# Designing a nanobody against a DUF3764 family protein

The target is a DUF3764 family protein from an Ignavibacteriota bacterium: MITIVFSHGVKDFTEWKKVYDANAEHRAKAGVNVTGLYQSVDDPNMVTIIGNVPSVEDFNNFNSDPELISEMQKAGVTGIPEVKILNKVE

The starting nanobody, numbered sequentially like the target, is: EVQLVESGGGLVQPGGSLRLSCAASGGDSTLDNMGWFRQAPGKEREFVAAINVSRGKAAYADSVKGRFTISADNSKNTAYLQMNSLKPEDTAVYYCAKFIWIYFTDWGQGTLVTVSS

Computed backbone of the complex, before any changes:
């Protein structure tokens, strides 16, 4: 079990959130458990997702899935993401 | 650093077909995570298709589903976009790109496709 902190921009958070919500089953099938969804205080279109996945391989498979890529492009994801891949210590 | 070069664009009549190629060279030219985008004059760049070759998965924008097919041939380090039943709204410069996760990191220079009667 590893923790992911994933940050990226969106064109319009409200529209992105619709697509994010619609993909809940896709995340669940991949073993992705989101524990928090955040907006930057200074920019509501800068999103941070914190969650857990079973392994780095499961994370990579989820994030290289062409269907997810298609949905996120349609949702207006922008820029290069910031990603932290973490082992839980406690 | 991988280099990507698109080819196969041109002028075609509505209903026609074209096959675009994306040749990879330099660096790690193995094709696994590849996509195609397009940009029409005065419009933002638009997602067309993506493939993960090792997982055997592909996905398409709604506007091209059933008409376009993405594929790759790693013996030739080349990805393809087969475009059938072309429409004037498919007119654009088409770009191939590699992706890491849900983001694209290496882009080609583009190849122009014009669909006109």
């Amino acid at each position: 079990m590893i923790t992911i902190v994933f940050s990226h921009g969106v064109k319009d958070f409200t529209e992105w959130k619709k697509v994010y919500d619609a993909n809940a089953e896709h995340r669940a099938k991949a073993g992705v458990n989101v524990t928090g969804l955040y907006q930057s205080v200074d920019d509501p279109n800068m999103v941070t997702i914190i969650g857990n996945v079973p392994s780095v391989e499961d994370f990579n498979n989820f994030n290289s899935d062409p269907e997810l890529i298609s949905e996120m492009q349609k949702a207006g994801v922008t820029g290069i993401p910031e990603v932290k891949i973490l082992n839980k210590v406690e | 650093e991988v280099q990507l070069v698109e080819s196969g664009g041109g002028l075609v009549q509505p209903g026609g077909s074209l096959r675009l190629s994306c040749a990879a060279s330099g660096g790690d030219s193995t094709l696994d995570n590849m996509g195609w985008f397009r940009q029409a004059p005065g419009k933002e760049r638009e997602f067309v298709a993506a493939i993960n070759v090792s997982r055997g998965k592909a996905a398409y924008a709604d506007s091209v589903k059933g008409r376009f097919t993405i594929s790759a041939d790693n013996s030739k380090n080349t990805a393809y976009l087969q475009m059938n039943s072309l429409k004037p709204e498919d007119t654009a410069v088409y770009y191939c790109a590699k992706f890491i996760w849900i983001y694209f990191t290496d882009w080609g220079q583009g190849t122009l496709v014009t669909v006109s009667s």

Every structure and binding outcome here comes from computational prediction, not measurement.

## CDR2 and its CDR1 neighbor

Introduced into the binder, A59W is predicted to compromise affinity. The binder's Ala59, in CDR2, rests against the target's Pro66 and Glu67. With tryptophan there, the complex cannot be modelled reliably, which suggests that the bulky ring has too little room. Alanine stays.

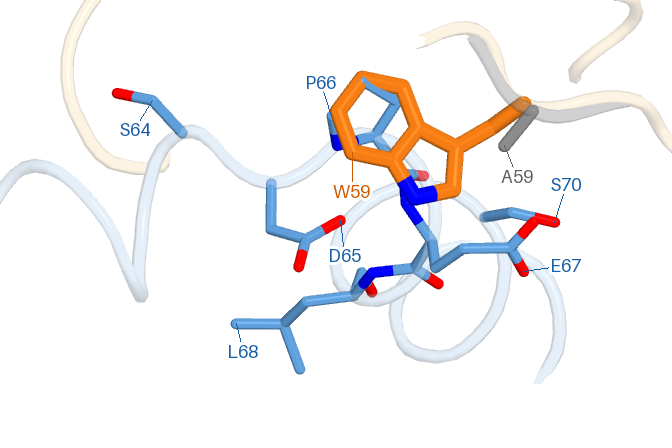
A59W overlaid on the earlier design's pose near target Pro66 and Glu67, with the old side chain gray, the new one orange and target residues blue. The close-ups each come from a single predicted structure, whose polar contacts are dashed; some don't hold up in repeat predictions, and the text doesn't count them.

With R55S installed, the nanobody is expected to bind about as well as before. Its Arg55, also in CDR2, hydrogen-bonds to the target's Asn61, while the short serine makes no lasting contact. A few contacts shift elsewhere, but the bond appears dispensable. A tie does not replace the best design so far, so arginine remains.

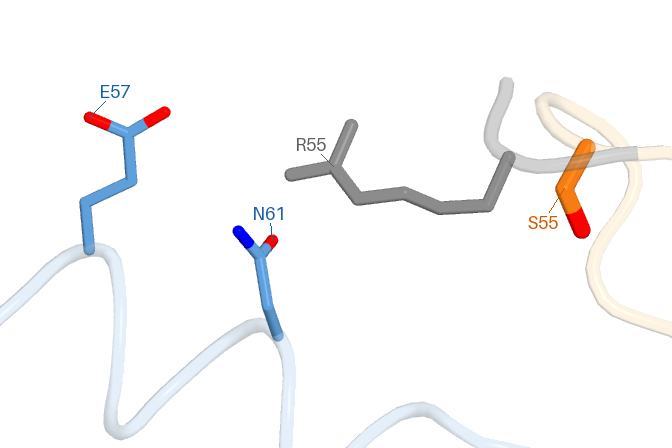
R55S with target Glu57 and Asn61.

The N33K variant is predicted to be a stronger binder than the best design so far. In CDR1, Asn33 only grazes the target's Ser64, whereas lysine lies against it. The longer side chain plausibly fills a gap, even though the binder's Ile102 loses contact with target Asn63 and Leu68. Lys33 is carried forward.

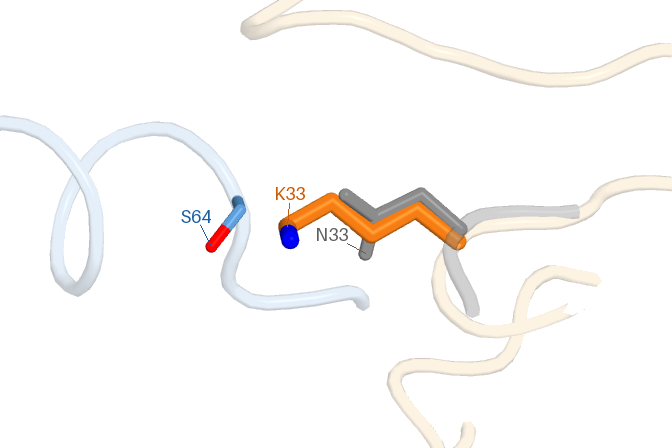
N33K beside target Ser64.

## CDR3 and CDR2 along the target's helical face

For F104Y, the predicted binding outlook is negative. The binder's Phe104, in CDR3, sits against the target's Ile69 and Gln73, and tyrosine touches the same pair. The contacts do not explain the loss, though the added hydroxyl may be awkward to accommodate without a hydrogen-bond partner. Phenylalanine stays.

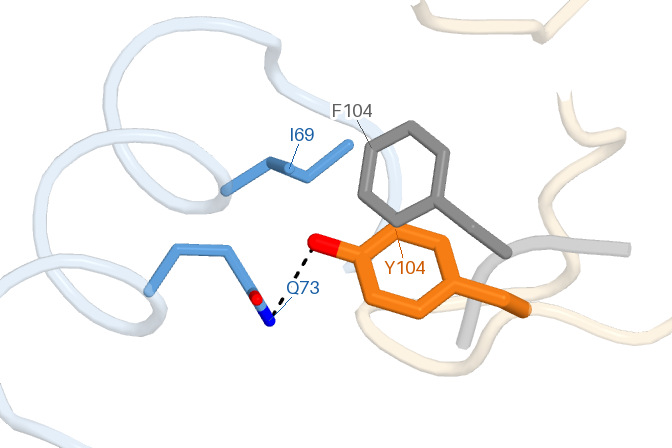
F104Y with target Ile69 and Gln73.

In the next step, F104W is computed to hurt binding badly. Where phenylalanine fits against target Ile69 and Gln73, tryptophan leaves the nanobody without a trustworthy placement. The larger ring system may simply not fit, and it is dropped.

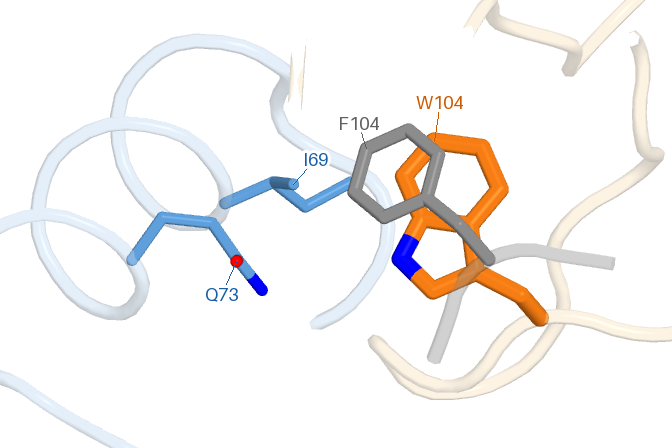
F104W with target Ile69 and Gln73.

Against the best design so far, N52E is predicted to be equivalent. The binder's Asn52, in CDR2, hydrogen-bonds to the target's Ser64, including its backbone, and touches Pro66. Glutamate keeps only the proline contact, so those bonds seem to add little net benefit. Asn52 is retained.

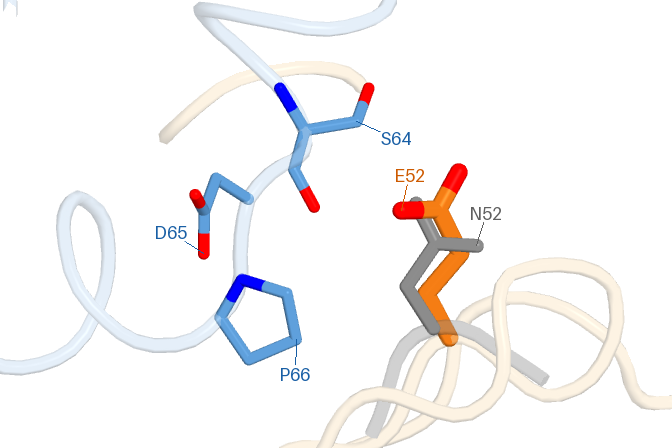
N52E near target Ser64, Asp65 and Pro66.

Introduced into CDR3, I102G gives a sharply lower predicted affinity. The binder's Ile102 nestles among the target's Phe6, His8, Met72 and Val77, a largely nonpolar patch spanning strand, helix and loop. Glycine merely brushes Phe6 and Asn63. The binder also shifts, and its Trp101 loses a hydrogen bond to target Asn60 and contact with Val83. This looks like the removal of an anchor, and the substitution is discarded.

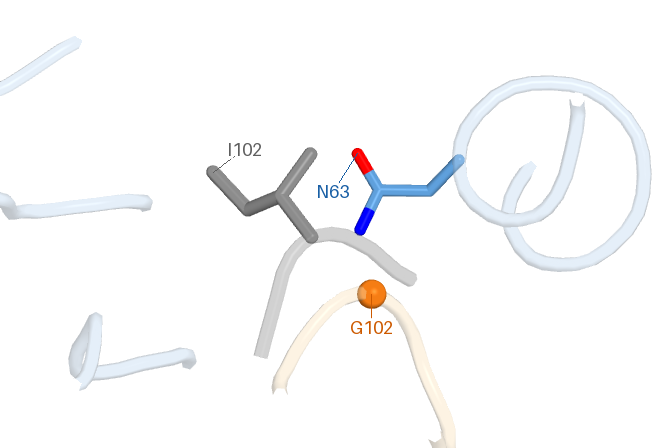
I102G near target Asn63, with the previous binder overlaid on the new pose.

With F104I installed, the nanobody is expected to be an inferior binder. Isoleucine gives up phenylalanine's contact with target Ile69 and scarcely reaches Gln73. The binder's Phe99 and Trp101 pick up new contacts, but others disappear, including a salt bridge from framework Asp62 to target Lys74. Phe104 stays: with both larger and smaller replacements faring worse, its plain, flat ring seems well matched to the site.

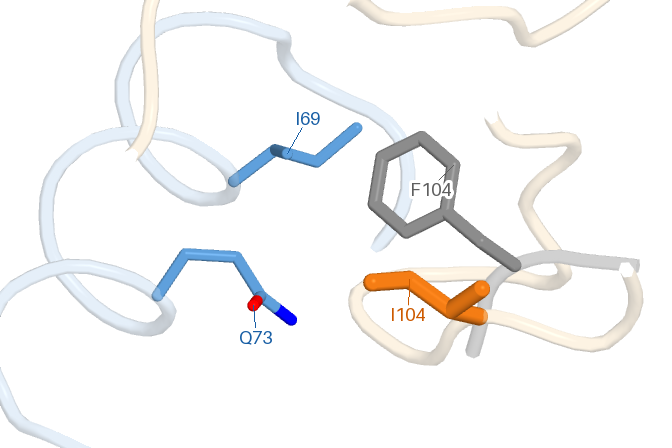
F104I with target Ile69 and Gln73.

The R55H variant is no different from the best design so far in predicted binding. In that design, the binder's Arg55 leans on target Asn61 without a hydrogen bond. Histidine keeps the contact and adds the bond, to no evident advantage, so it is not adopted.

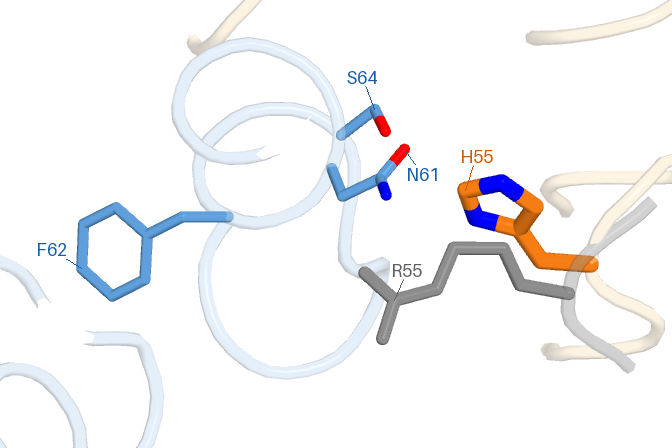
R55H near target Asn61, Phe62 and Ser64.

## Around the target's His8, Pro66 and Ser64

For I102Y, the computed binding outlook is positive. Tyrosine keeps isoleucine's contacts with target Phe6, His8, Met72 and Val77 and extends to Ile69. It also hydrogen-bonds to His8 and makes a backbone hydrogen bond with Gln73, while the binder's Asn52 loses one bond to Ser64. A large ring with a polar tip plausibly suits a greasy patch that includes a histidine. Tyr102 joins Lys33 in the best design so far.

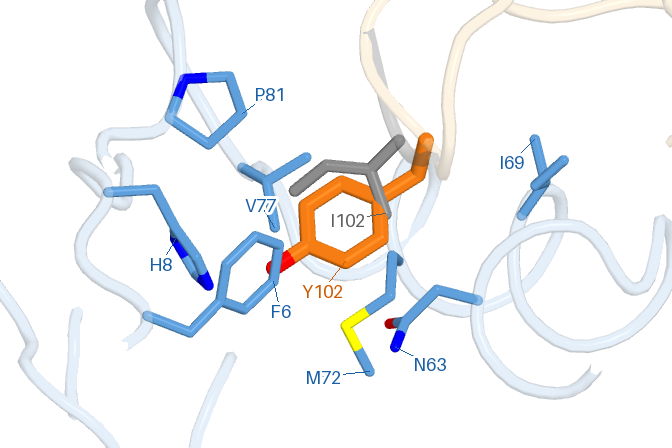
I102Y among target Phe6, His8, Ile69, Met72 and Val77.

Back in CDR2, A59R is predicted to hurt binding severely. Arginine might seem a natural partner for the target's Glu67, which Ala59 touches along with Pro66, but no dependable model of the complex emerges. Since tryptophan has a similar effect, bulk is the likelier problem than charge. Ala59 stays.

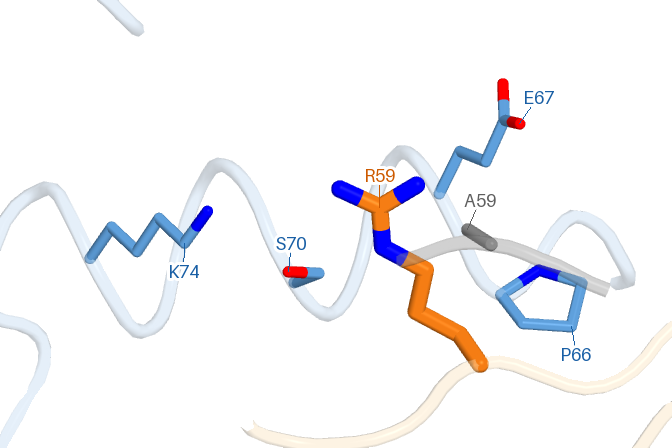
A59R near target Pro66, Glu67, Ser70 and Lys74.

Compared with the best design so far, F99Y is predicted to bind more strongly. The binder's Phe99, in CDR3, lies against target Ser64 and Ile69. Tyrosine preserves both contacts and adds a hydrogen bond to the Ser64 backbone. The same swap is unfavorable at position 104, and the difference may be that here the hydroxyl finds a partner. Tyr99 is carried forward.

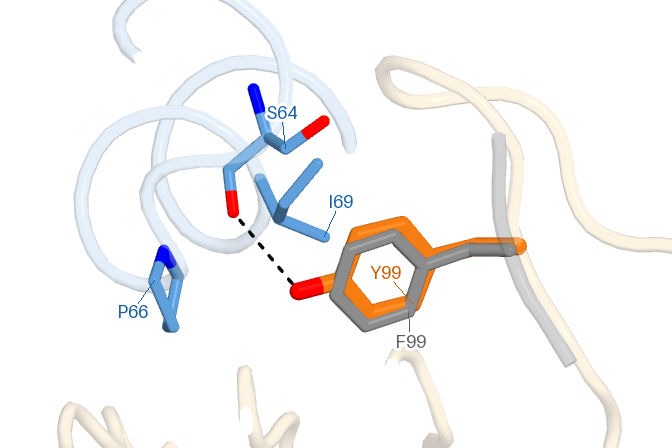
F99Y with target Ser64, Pro66 and Ile69.

## The CDR2 edge near Asn61

Introduced into the binder, R55D lowers the predicted affinity. Aspartate loses arginine's contact with target Asn61, and the binder's Asn52 loses its bond to the Ser64 backbone. Yet R55S and N52E each give up one of these without penalty. The negative charge may therefore be responsible, since the target has acidic residues in this region. Arg55 stays.

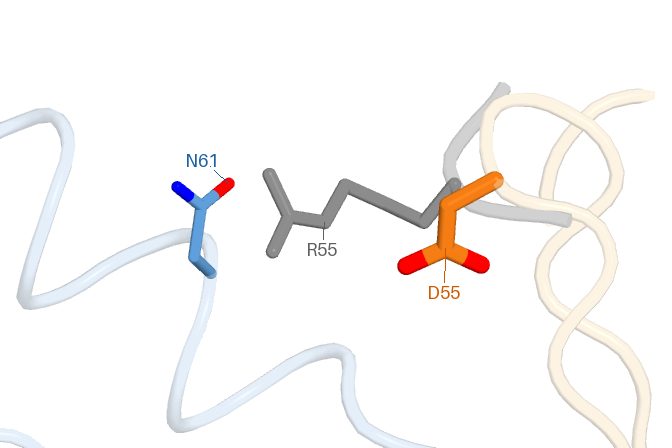
R55D beside target Asn61.

With R55K installed, the nanobody is expected to be an equivalent binder. Lysine keeps the positive charge but only skims target Asn61, another sign that this contact matters little. Arginine is again retained.

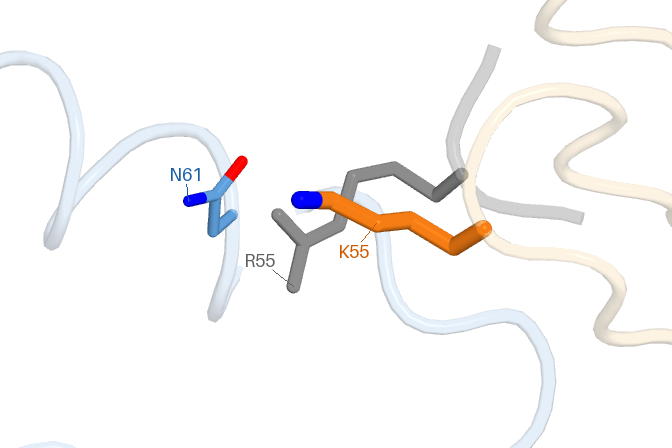
R55K beside target Asn61.

## CDR3 between Ser64 and Ile69

The Y99R variant is predicted to be a much weaker binder than the best design so far. Arginine keeps tyrosine's hydrogen bond to the target's Ser64 backbone and its contact with Ile69, but no longer lies against Ser64. The surroundings rearrange too: despite some new contacts, the binder's Tyr102 leaves target His8, Ala50 leaves Pro66, and Asn52 loses its bond to Ser64. The hydrogen bond at position 99 is apparently not enough without the ring, and Tyr99 stays.

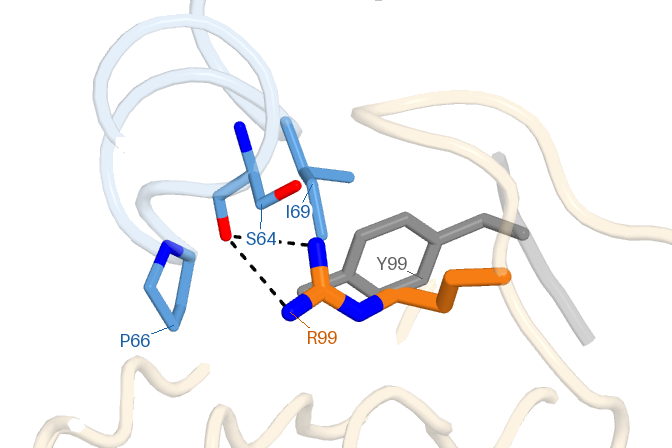
Y99R with target Ser64, Pro66 and Ile69.

For Y99I, the predicted binding outlook is strongly negative. Isoleucine still touches target Ile69 but loses both the close fit and the hydrogen bond at Ser64. The binder's Asn52 regains a bond to that serine, yet this does not compensate. A nonpolar side chain alone seems insufficient, as only the aromatic rings tried here lie against both residues. Tyr99 is kept.

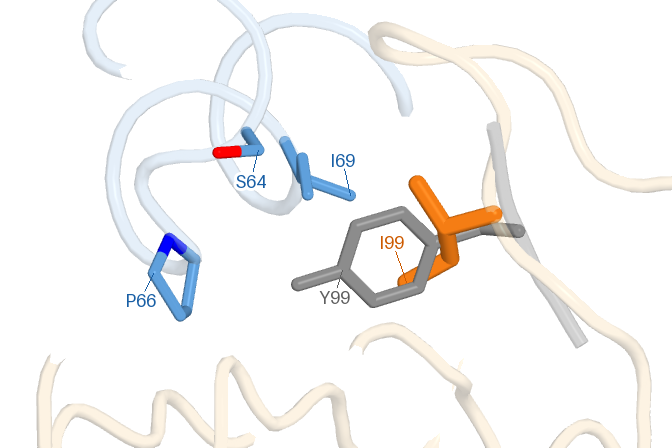
Y99I with target Ser64, Pro66 and Ile69.

## What this target wants from a binder

The best design overall is N33K/F99Y/I102Y, predicted to bind far better than the starting nanobody, though its modelled interface is only moderately certain.

Its sequence is: EVQLVESGGGLVQPGGSLRLSCAASGGDSTLDKMGWFRQAPGKEREFVAAINVSRGKAAYADSVKGRFTISADNSKNTAYLQMNSLKPEDTAVYYCAKYIWYYFTDWGQGTLVTVSS

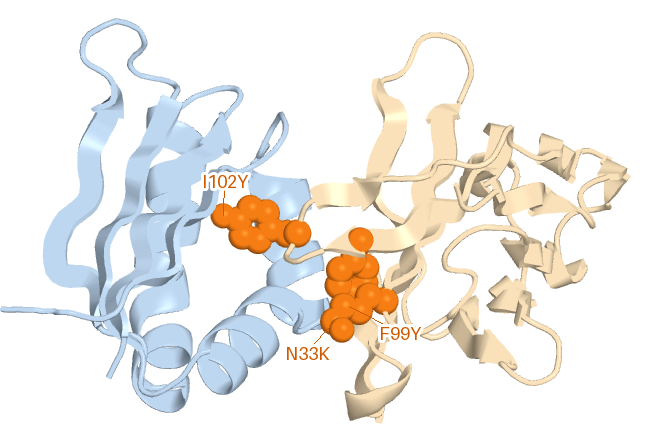
The final complex, with the target pale blue, the binder pale orange and the side chains changed from the start shown as orange spheres.

The predictions favor an aromatic CDR3 as the core of the interface. Position 102 does best with a tyrosine that fills the target's patch around Phe6, Met72 and Val77 and hydrogen-bonds to His8. Position 99 favors a ring spanning target Ser64 and Ile69, preferably tyrosine for its bond to the backbone. Position 104 favors plain phenylalanine against Ile69 and Gln73. Outside CDR3, the models prefer lysine at 33, reaching target Ser64, and a small alanine at 59, beside Pro66 and Glu67.

Other contacts are present in the model but untested by substitution. The binder's Trp101 meets target Phe59, Asn60, Asn63, Pro81 and Val83, and Tyr103 covers the loop from Gly79 to Pro81. Framework Phe37 and Phe47 lean on target Gln73, while the binder's Glu44 and Lys57 form salt bridges with target Lys11 and Asp65, respectively.

Binder positions 52 and 55 appear more forgiving, and their hydrogen bonds bring little predicted gain. The predictions argue against bulk at 59, aspartate at 55, glycine at 102, losing the ring at 99, and replacing Phe104 with tyrosine, tryptophan or isoleucine.